Biochemist: The binder covers a patch of helix and neighboring loop, rich in arginine and lysine, on an acetyltransferase from Corynebacterium.

The target sequence is: MSSEEKNIQVTHDAENTKYVLTVDGQEAGAAHYVNVADGVRDFNHTVVDDAFRGQGLSKPLISSALDQSREDGVKVIATCPAVRKLVRTTGAYKDIIIKASDLEQDN

The starting design, a 90-residue minibinder, is: SEELEARIRVINAFIARLPDSDEFAEMSDEEFAAYREEYGKADNPEFRAAALEFFRLMEENRDDKDARYRIIEAFVVEALRIADELEALQ

The two are predicted to dock like this:
């Protein structure tokens, strides 16, 4: 019900290839990716700023980034250990996860 | 195989239940001991050894937030590596 609510938002900054976490309007971290092919985002670095660590914020950051990636119709490579952990432990995002080897096209 | 997939799910379930660094700092001795006992019974010997070392390091560093962050990250990386090795056996 709500004695301690925080306004958590995850905003896609496509220009800088990251999903930015804000908490009550303050930037608190990001999930970074690289466009490794058309429609494929390789999530390779996740950071939560020191002031915000210990609050369980990685999970909502990554979950929202993956939810938004699914909505965008892209596939994801989970290079970052935090993303790999979330995908393996939830089983929720297997529909969009691919391996780097899946990008190889037959000649 | 179904057996390897089940073993991978067990590792993933243990990773998913890991408290964060601050939760470990606030954990009672009883709660800590219960987690250590449970992870010490994991079927995979390599994972079991990694988990026991992880709990030893977390206990030694209860007052050091940065160390606990690194210990948790290192354990997750190692557990994921073990899970990857099991997947490669399929």

What holds them together?

Structural biologist: Every structure and outcome here is computed from a model, so it is plausible but unconfirmed by measurement. On the binder's fifth helix, Asp84 and Glu87 form salt bridges with target arginines, while Val76, Val77 and Leu80 cover the target's helical residues Pro81, Arg84, Lys85 and Arg88. The binder's first helix lies alongside, reaching target Thr89. Binder Asp22 and Tyr69 meet the target's loop around Arg53 and Gly54.

Biochemist: Taking the binder's substitutions in turn, what does Asp84Asn do in the fifth helix?

Structural biologist: Predicted affinity falls. Aspartate pairs with target Arg84 and Arg88, whereas with asparagine the model cannot place the binder reliably. The two are similar in size, which suggests the charge matters. The start remains the running best.

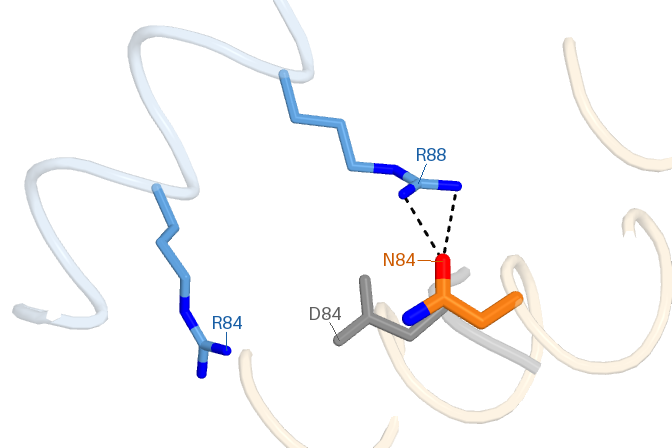
Asp84Asn beside target Arg84 and Arg88, with the old side chain gray, the new one orange and target residues blue. In every panel, a dashed line is a polar contact in that particular model; the description keeps to bonds found in a majority of the models.

Biochemist: What about Arg7Gln in the first helix, Pro19Asp in the following loop and Gly40Ser in the third helix?

Structural biologist: This candidate is strongly favored by the calculation and becomes the running best. Positions 7 and 40 make no lasting target contact, but Asp19, unlike proline, grazes target Lys85. The backbones of binder Ile15 and Leu18 gain hydrogen bonds to that lysine, and binder Ala83 meets target Arg88. The loop may settle differently, though no single substitution can take the credit.

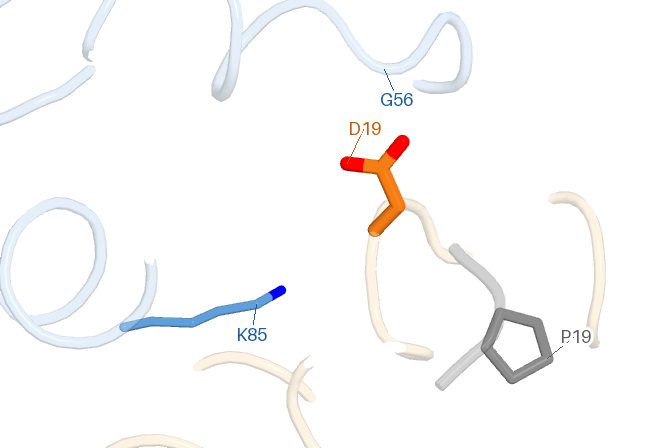
Pro19Asp near target Gly56 and Lys85, with the old binder superimposed on the new pose.

Biochemist: How does Ile15Met fare in the first helix?

Structural biologist: Predicted affinity is essentially unchanged, so isoleucine stays. Ile15 rests against target Thr89 and hydrogen-bonds to Lys85 through its backbone. The longer methionine instead lies along target Lys85 and Arg88, apparently an even trade.

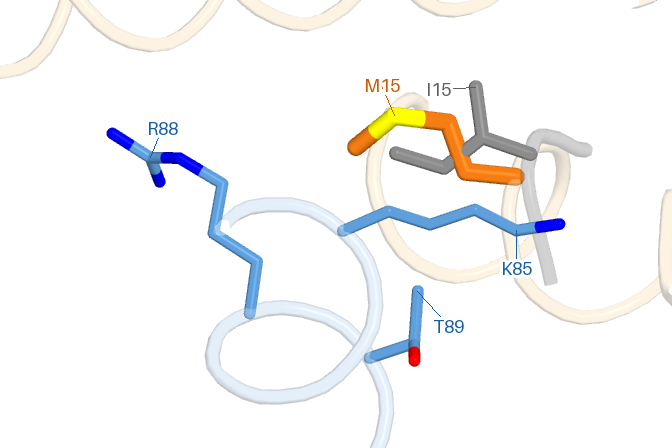
Ile15Met with target Lys85, Arg88 and Thr89.

Biochemist: And Asp20Glu in the loop, together with Ser40Gly and, in the fifth helix, Ile72His?

Structural biologist: That combination underperforms badly in silico and is dropped. Asp20 hydrogen-bonds to the backbone of target Gly56, while Ser40 and Ile72 have no stable partners on the target. The candidate has no dependable bound arrangement, so contacts cannot identify the cause.

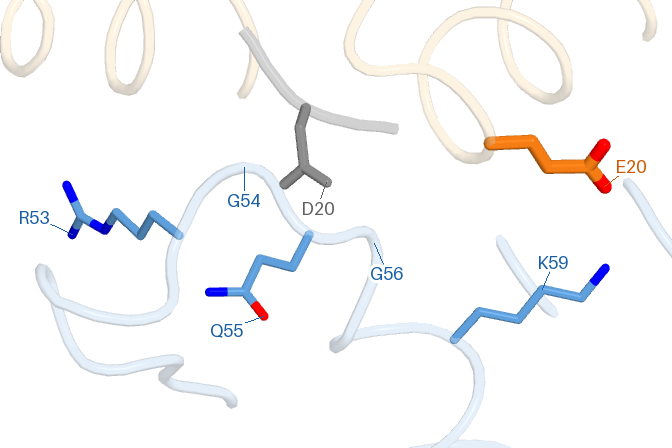
Asp20Glu overlaid on the earlier pose, with target Arg53, Gly54, Gln55, Gly56 and Lys59.

Biochemist: What happens with Asp19Pro alone?

Structural biologist: The binder is predicted to bind more weakly, so the running best stands. Proline gives up the light contact with target Lys85. In this setting, aspartate's charge or its freer backbone probably helps.

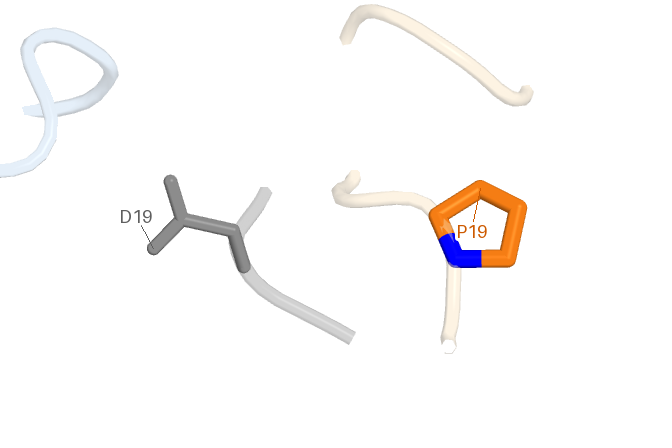
Asp19Pro, with the old binder superimposed on the new pose and no target residue close enough to draw.

Biochemist: Suppose Ile15Met, Asp19Pro and Asp20Glu come together.

Structural biologist: Predicted affinity rises sharply, and all three enter the running best. Met15 lies against target Lys85, although the backbone hydrogen bonds to that lysine disappear, as does position 19's contact. Glu20 rests on target Gly56 in place of aspartate's hydrogen bond, and binder Asp22 settles against target Gly54, bonding backbone to backbone.

A better fit to the target's loop may explain the gain. Neither Ile15Met nor Asp19Pro helps alone, but Asp20Glu is not isolated, so the credit belongs to the combination.

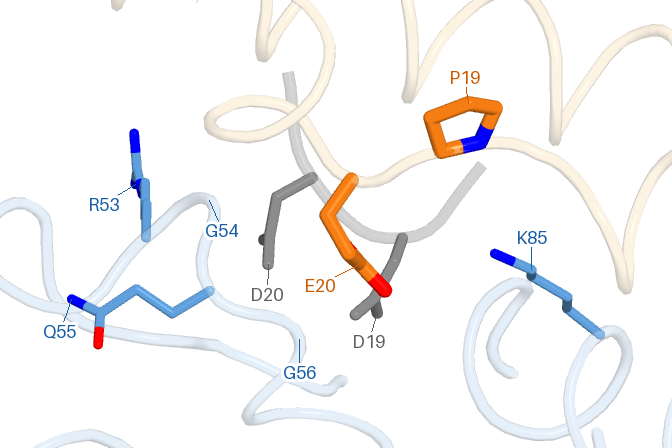
Asp20Glu and Asp19Pro with target Arg53 through Gly56 and Lys85.

Biochemist: What of Glu53Asn in the fourth helix, with Lys65Arg and Val76Phe in the fifth?

Structural biologist: The calculation disfavors them, and none is kept. Binder position 53 stays off the interface. Lys65 only brushes target Asp50 and Arg53, while arginine forms a salt bridge and hydrogen bond with Asp50. Phe76 contacts target Lys85 as valine does, and binder Met15 reaches target Arg88. However, binder Asp66 now approaches target Asp50, so repulsion, or perhaps phenylalanine's bulk, may outweigh the added contacts.

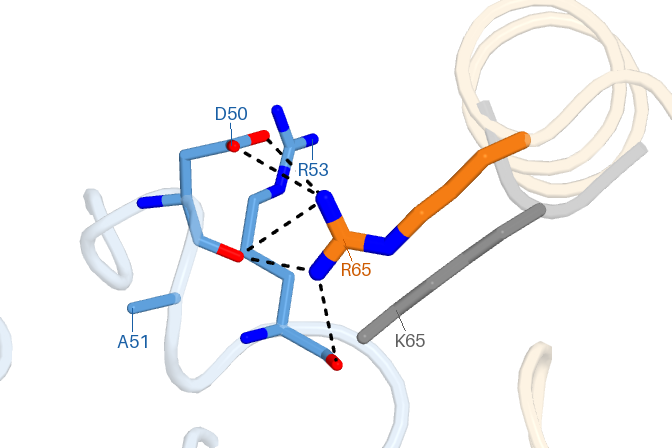
Lys65Arg with target Asp50, Ala51 and Arg53.

Biochemist: How about Glu20Gln, with Asp22Glu in the second helix and Glu87Lys in the fifth?

Structural biologist: The modelled interaction gets much weaker, and the candidate is set aside. The original residues meet target Gly56, Gly54 and Arg88, respectively; afterward, the binder's placement is uncertain. Turning Arg88's acidic partner into a positive lysine is a plausible cause, though the other substitutions may contribute.

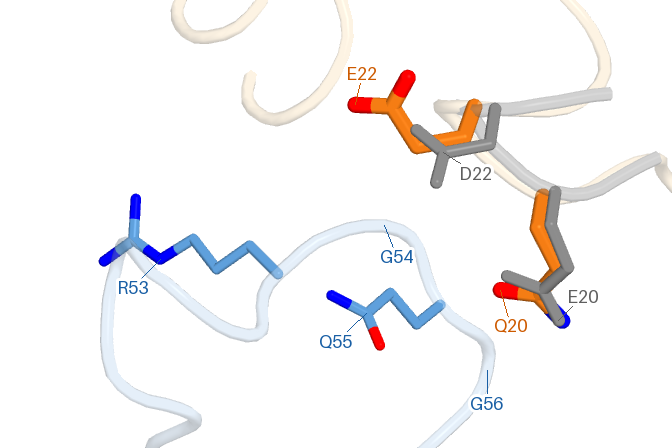
Asp22Glu and Glu20Gln with target Arg53, Gly54, Gln55 and Gly56.

Biochemist: What does Tyr69Arg do in the fifth helix?

Structural biologist: It underperforms in silico, so tyrosine stays. Both side chains lie against target Arg53, but arginine brings a like charge close. Although binder Met15 gains target Arg88, binder Glu20 and Asp22 lose their hold on the target's loop, possibly because repulsion shifts that edge of the interface.

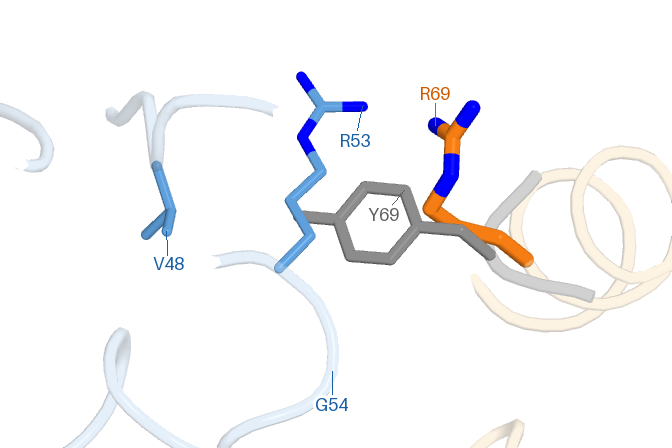
Tyr69Arg with target Val48, Arg53 and Gly54.

Biochemist: And Lys65Gln, Val77Ile and Asp84Gln, all on that helix?

Structural biologist: Predicted affinity falls steeply, leaving the running best unchanged. Gln65 still skims target Asp50 and Arg53, and Ile77 still covers target Pro81. The clearest difference is that Gln84 merely grazes target Arg84 and Arg88, without salt bridges. That agrees with Asp84Asn, although here the effects are mixed together.

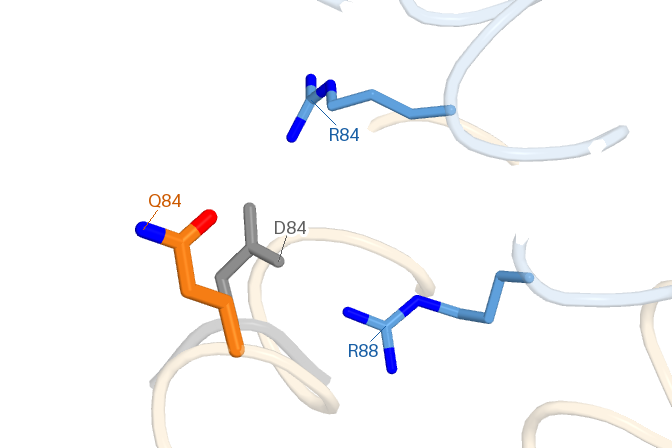
Asp84Gln with target Arg84 and Arg88.

Biochemist: How does Met15Leu compare?

Structural biologist: Leucine is disfavored by the calculation and is not retained. Methionine lies against target Lys85, while leucine only just reaches that residue and Thr89. An unbranched, flexible chain may follow lysine's hydrocarbon stem better in this design.

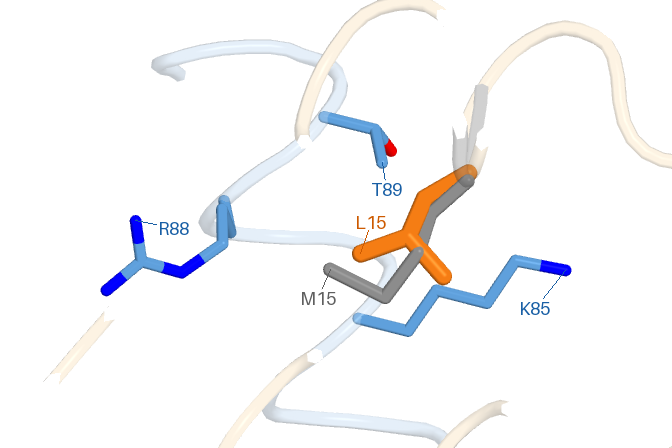
Met15Leu with target Lys85, Arg88 and Thr89.

Biochemist: What follows from Asp22Gly?

Structural biologist: This candidate is predicted to bind more weakly, so aspartate remains. Both the packing and the backbone hydrogen bond with target Gly54 vanish. Glycine has the atoms for that bond, but its flexibility may unsettle this part of the binder's second helix.

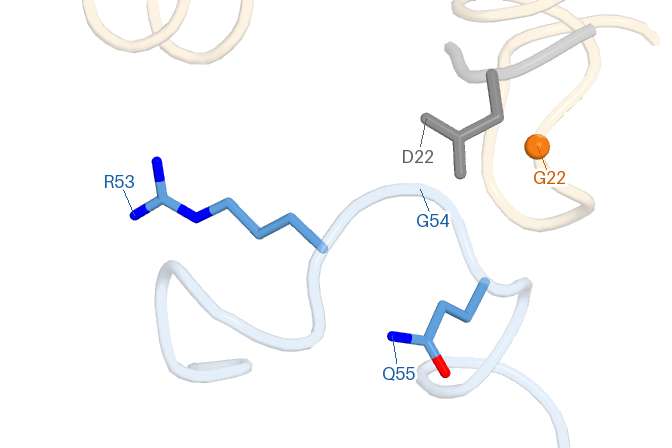
Asp22Gly with target Arg53, Gly54 and Gln55.

Biochemist: And Lys65Gln by itself?

Structural biologist: The modelled interaction weakens, and lysine is kept. Its faint contacts with target Asp50 and Arg53 disappear. Binder Glu20 leaves target Gly56 for a salt bridge with target Lys85, which also bonds to binder Leu18's backbone. Lysine may help position the binder over the target's loop, though the contacts give no firm explanation.

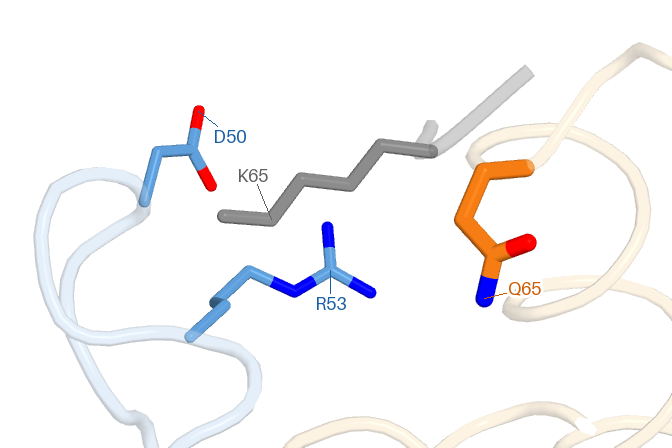
Lys65Gln with target Asp50 and Arg53.

Biochemist: What about Asp22Leu, Tyr69Glu and Leu80Tyr together?

Structural biologist: They are heavily disfavored by the calculation and go no further. Asp22 and Tyr69 hold target Gly54 and Arg53, and Leu80 nestles against target Pro81 and Arg84. With all three replaced, no convincing complex emerges. Tyrosine might crowd the target's helix, but both parts of the interface are altered at once.

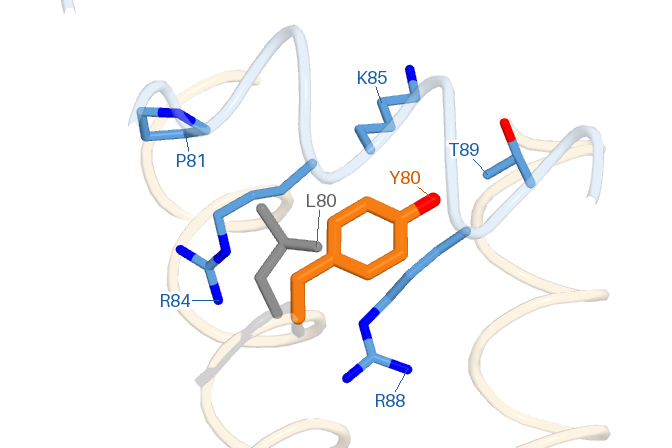
Leu80Tyr overlaid on the earlier pose, with target Pro81, Arg84, Lys85, Arg88 and Thr89.

Biochemist: How does Ala16His in the first helix do with Tyr69Ala and Ala83Gln in the fifth?

Structural biologist: Binding is predicted to be far weaker, so the running best holds. His16 and Gln83 preserve the contacts with target Thr89 and Arg88, but Ala69 scarcely reaches target Arg53. New contacts elsewhere, including a salt bridge from binder Asp66 to target Arg53, do not compensate. Losing the aromatic ring is a likely contributor.

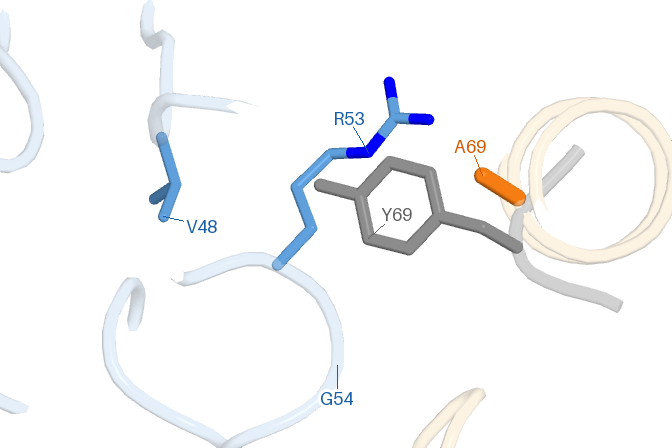
Tyr69Ala with target Val48, Arg53 and Gly54.

Biochemist: What is the effect of Leu80Asp?

Structural biologist: Predicted affinity drops greatly, and leucine stays. Its fit against target Pro81 and Arg84 gives way to an uncertain binding geometry. Even amid positive charges, this spot seems to need nonpolar packing, and burying a carboxylate carries the cost of stripping away its water.

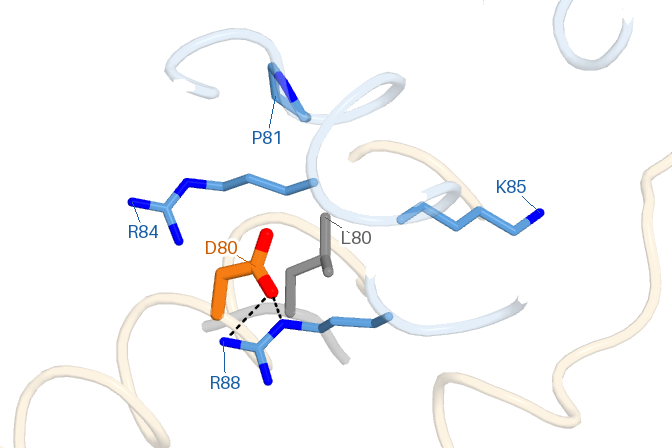
Leu80Asp with target Pro81, Arg84, Lys85 and Arg88.

Biochemist: And Ile72His on its own?

Structural biologist: It outperforms the running best in silico and replaces it. Neither side chain contacts the target consistently, but binder Lys65 gains a hydrogen bond to target Arg53's backbone, and binder Met15 meets target Arg88. The effect appears indirect, and the contacts do not reveal how it arises.

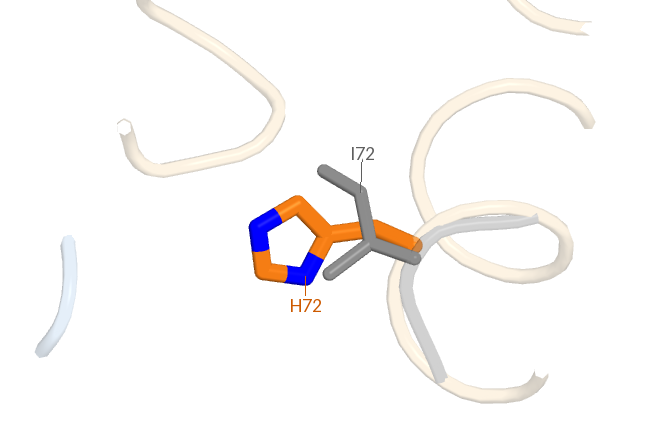
Ile72His, with no target residue close enough to draw.

Biochemist: What happens with Tyr69Met?

Structural biologist: The modelled interaction becomes much weaker, so tyrosine is retained. In the running best, its ring spans target Arg53 and Gly54. Methionine reaches only Arg53, and binder Glu20 loses contact with target Gln55. A broad aromatic face probably suits arginine and the exposed glycine backbone better than a narrow chain does.

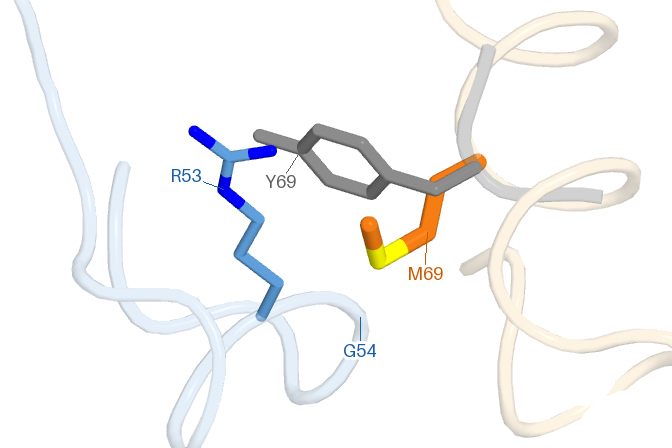
Tyr69Met with target Arg53 and Gly54.

Biochemist: Which design comes out best overall?

Structural biologist: The one carrying Arg7Gln, Ile15Met, Asp20Glu, Gly40Ser and Ile72His, with position 19 back at proline. It is predicted to bind far more tightly than the start, and its interface is modelled with confidence.

Its sequence is: SEELEAQIRVINAFMARLPESDEFAEMSDEEFAAYREEYSKADNPEFRAAALEFFRLMEENRDDKDARYRIHEAFVVEALRIADELEALQ

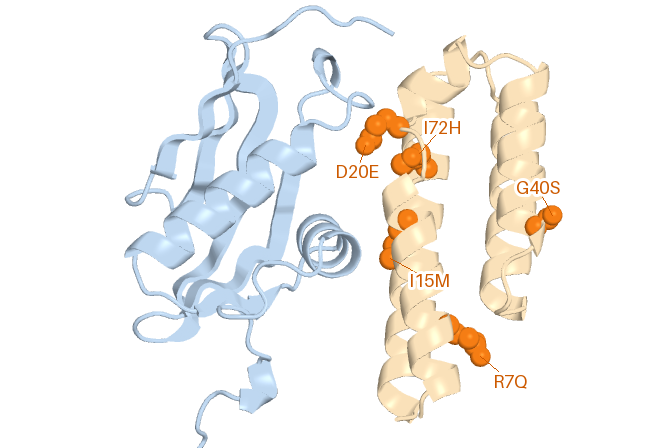
The whole final complex, with the target pale blue, the binder pale orange and side chains that differ from the start as orange spheres.

Biochemist: So what does this target want from a binder?

Structural biologist: The predictions favor acidic residues at binder positions 84 and 87, facing target Arg84 and Arg88, with the clearest evidence for Asp84. Beside them, they favor a nonpolar patch of binder Val76, Val77 and Leu80, flanked by flexible Met15 and small Ala16 and Ala83, though the valines and alanines are only varied in combinations.

Against the target's loop, they favor the binder's aromatic Tyr69, a backbone hydrogen bond from Asp22, and support from Glu20 and Lys65, with His72 apparently helping indirectly. They disfavor neutralizing binder position 84, putting an acid at 80, removing the ring at 69, introducing glycine at 22, or setting like charges face to face.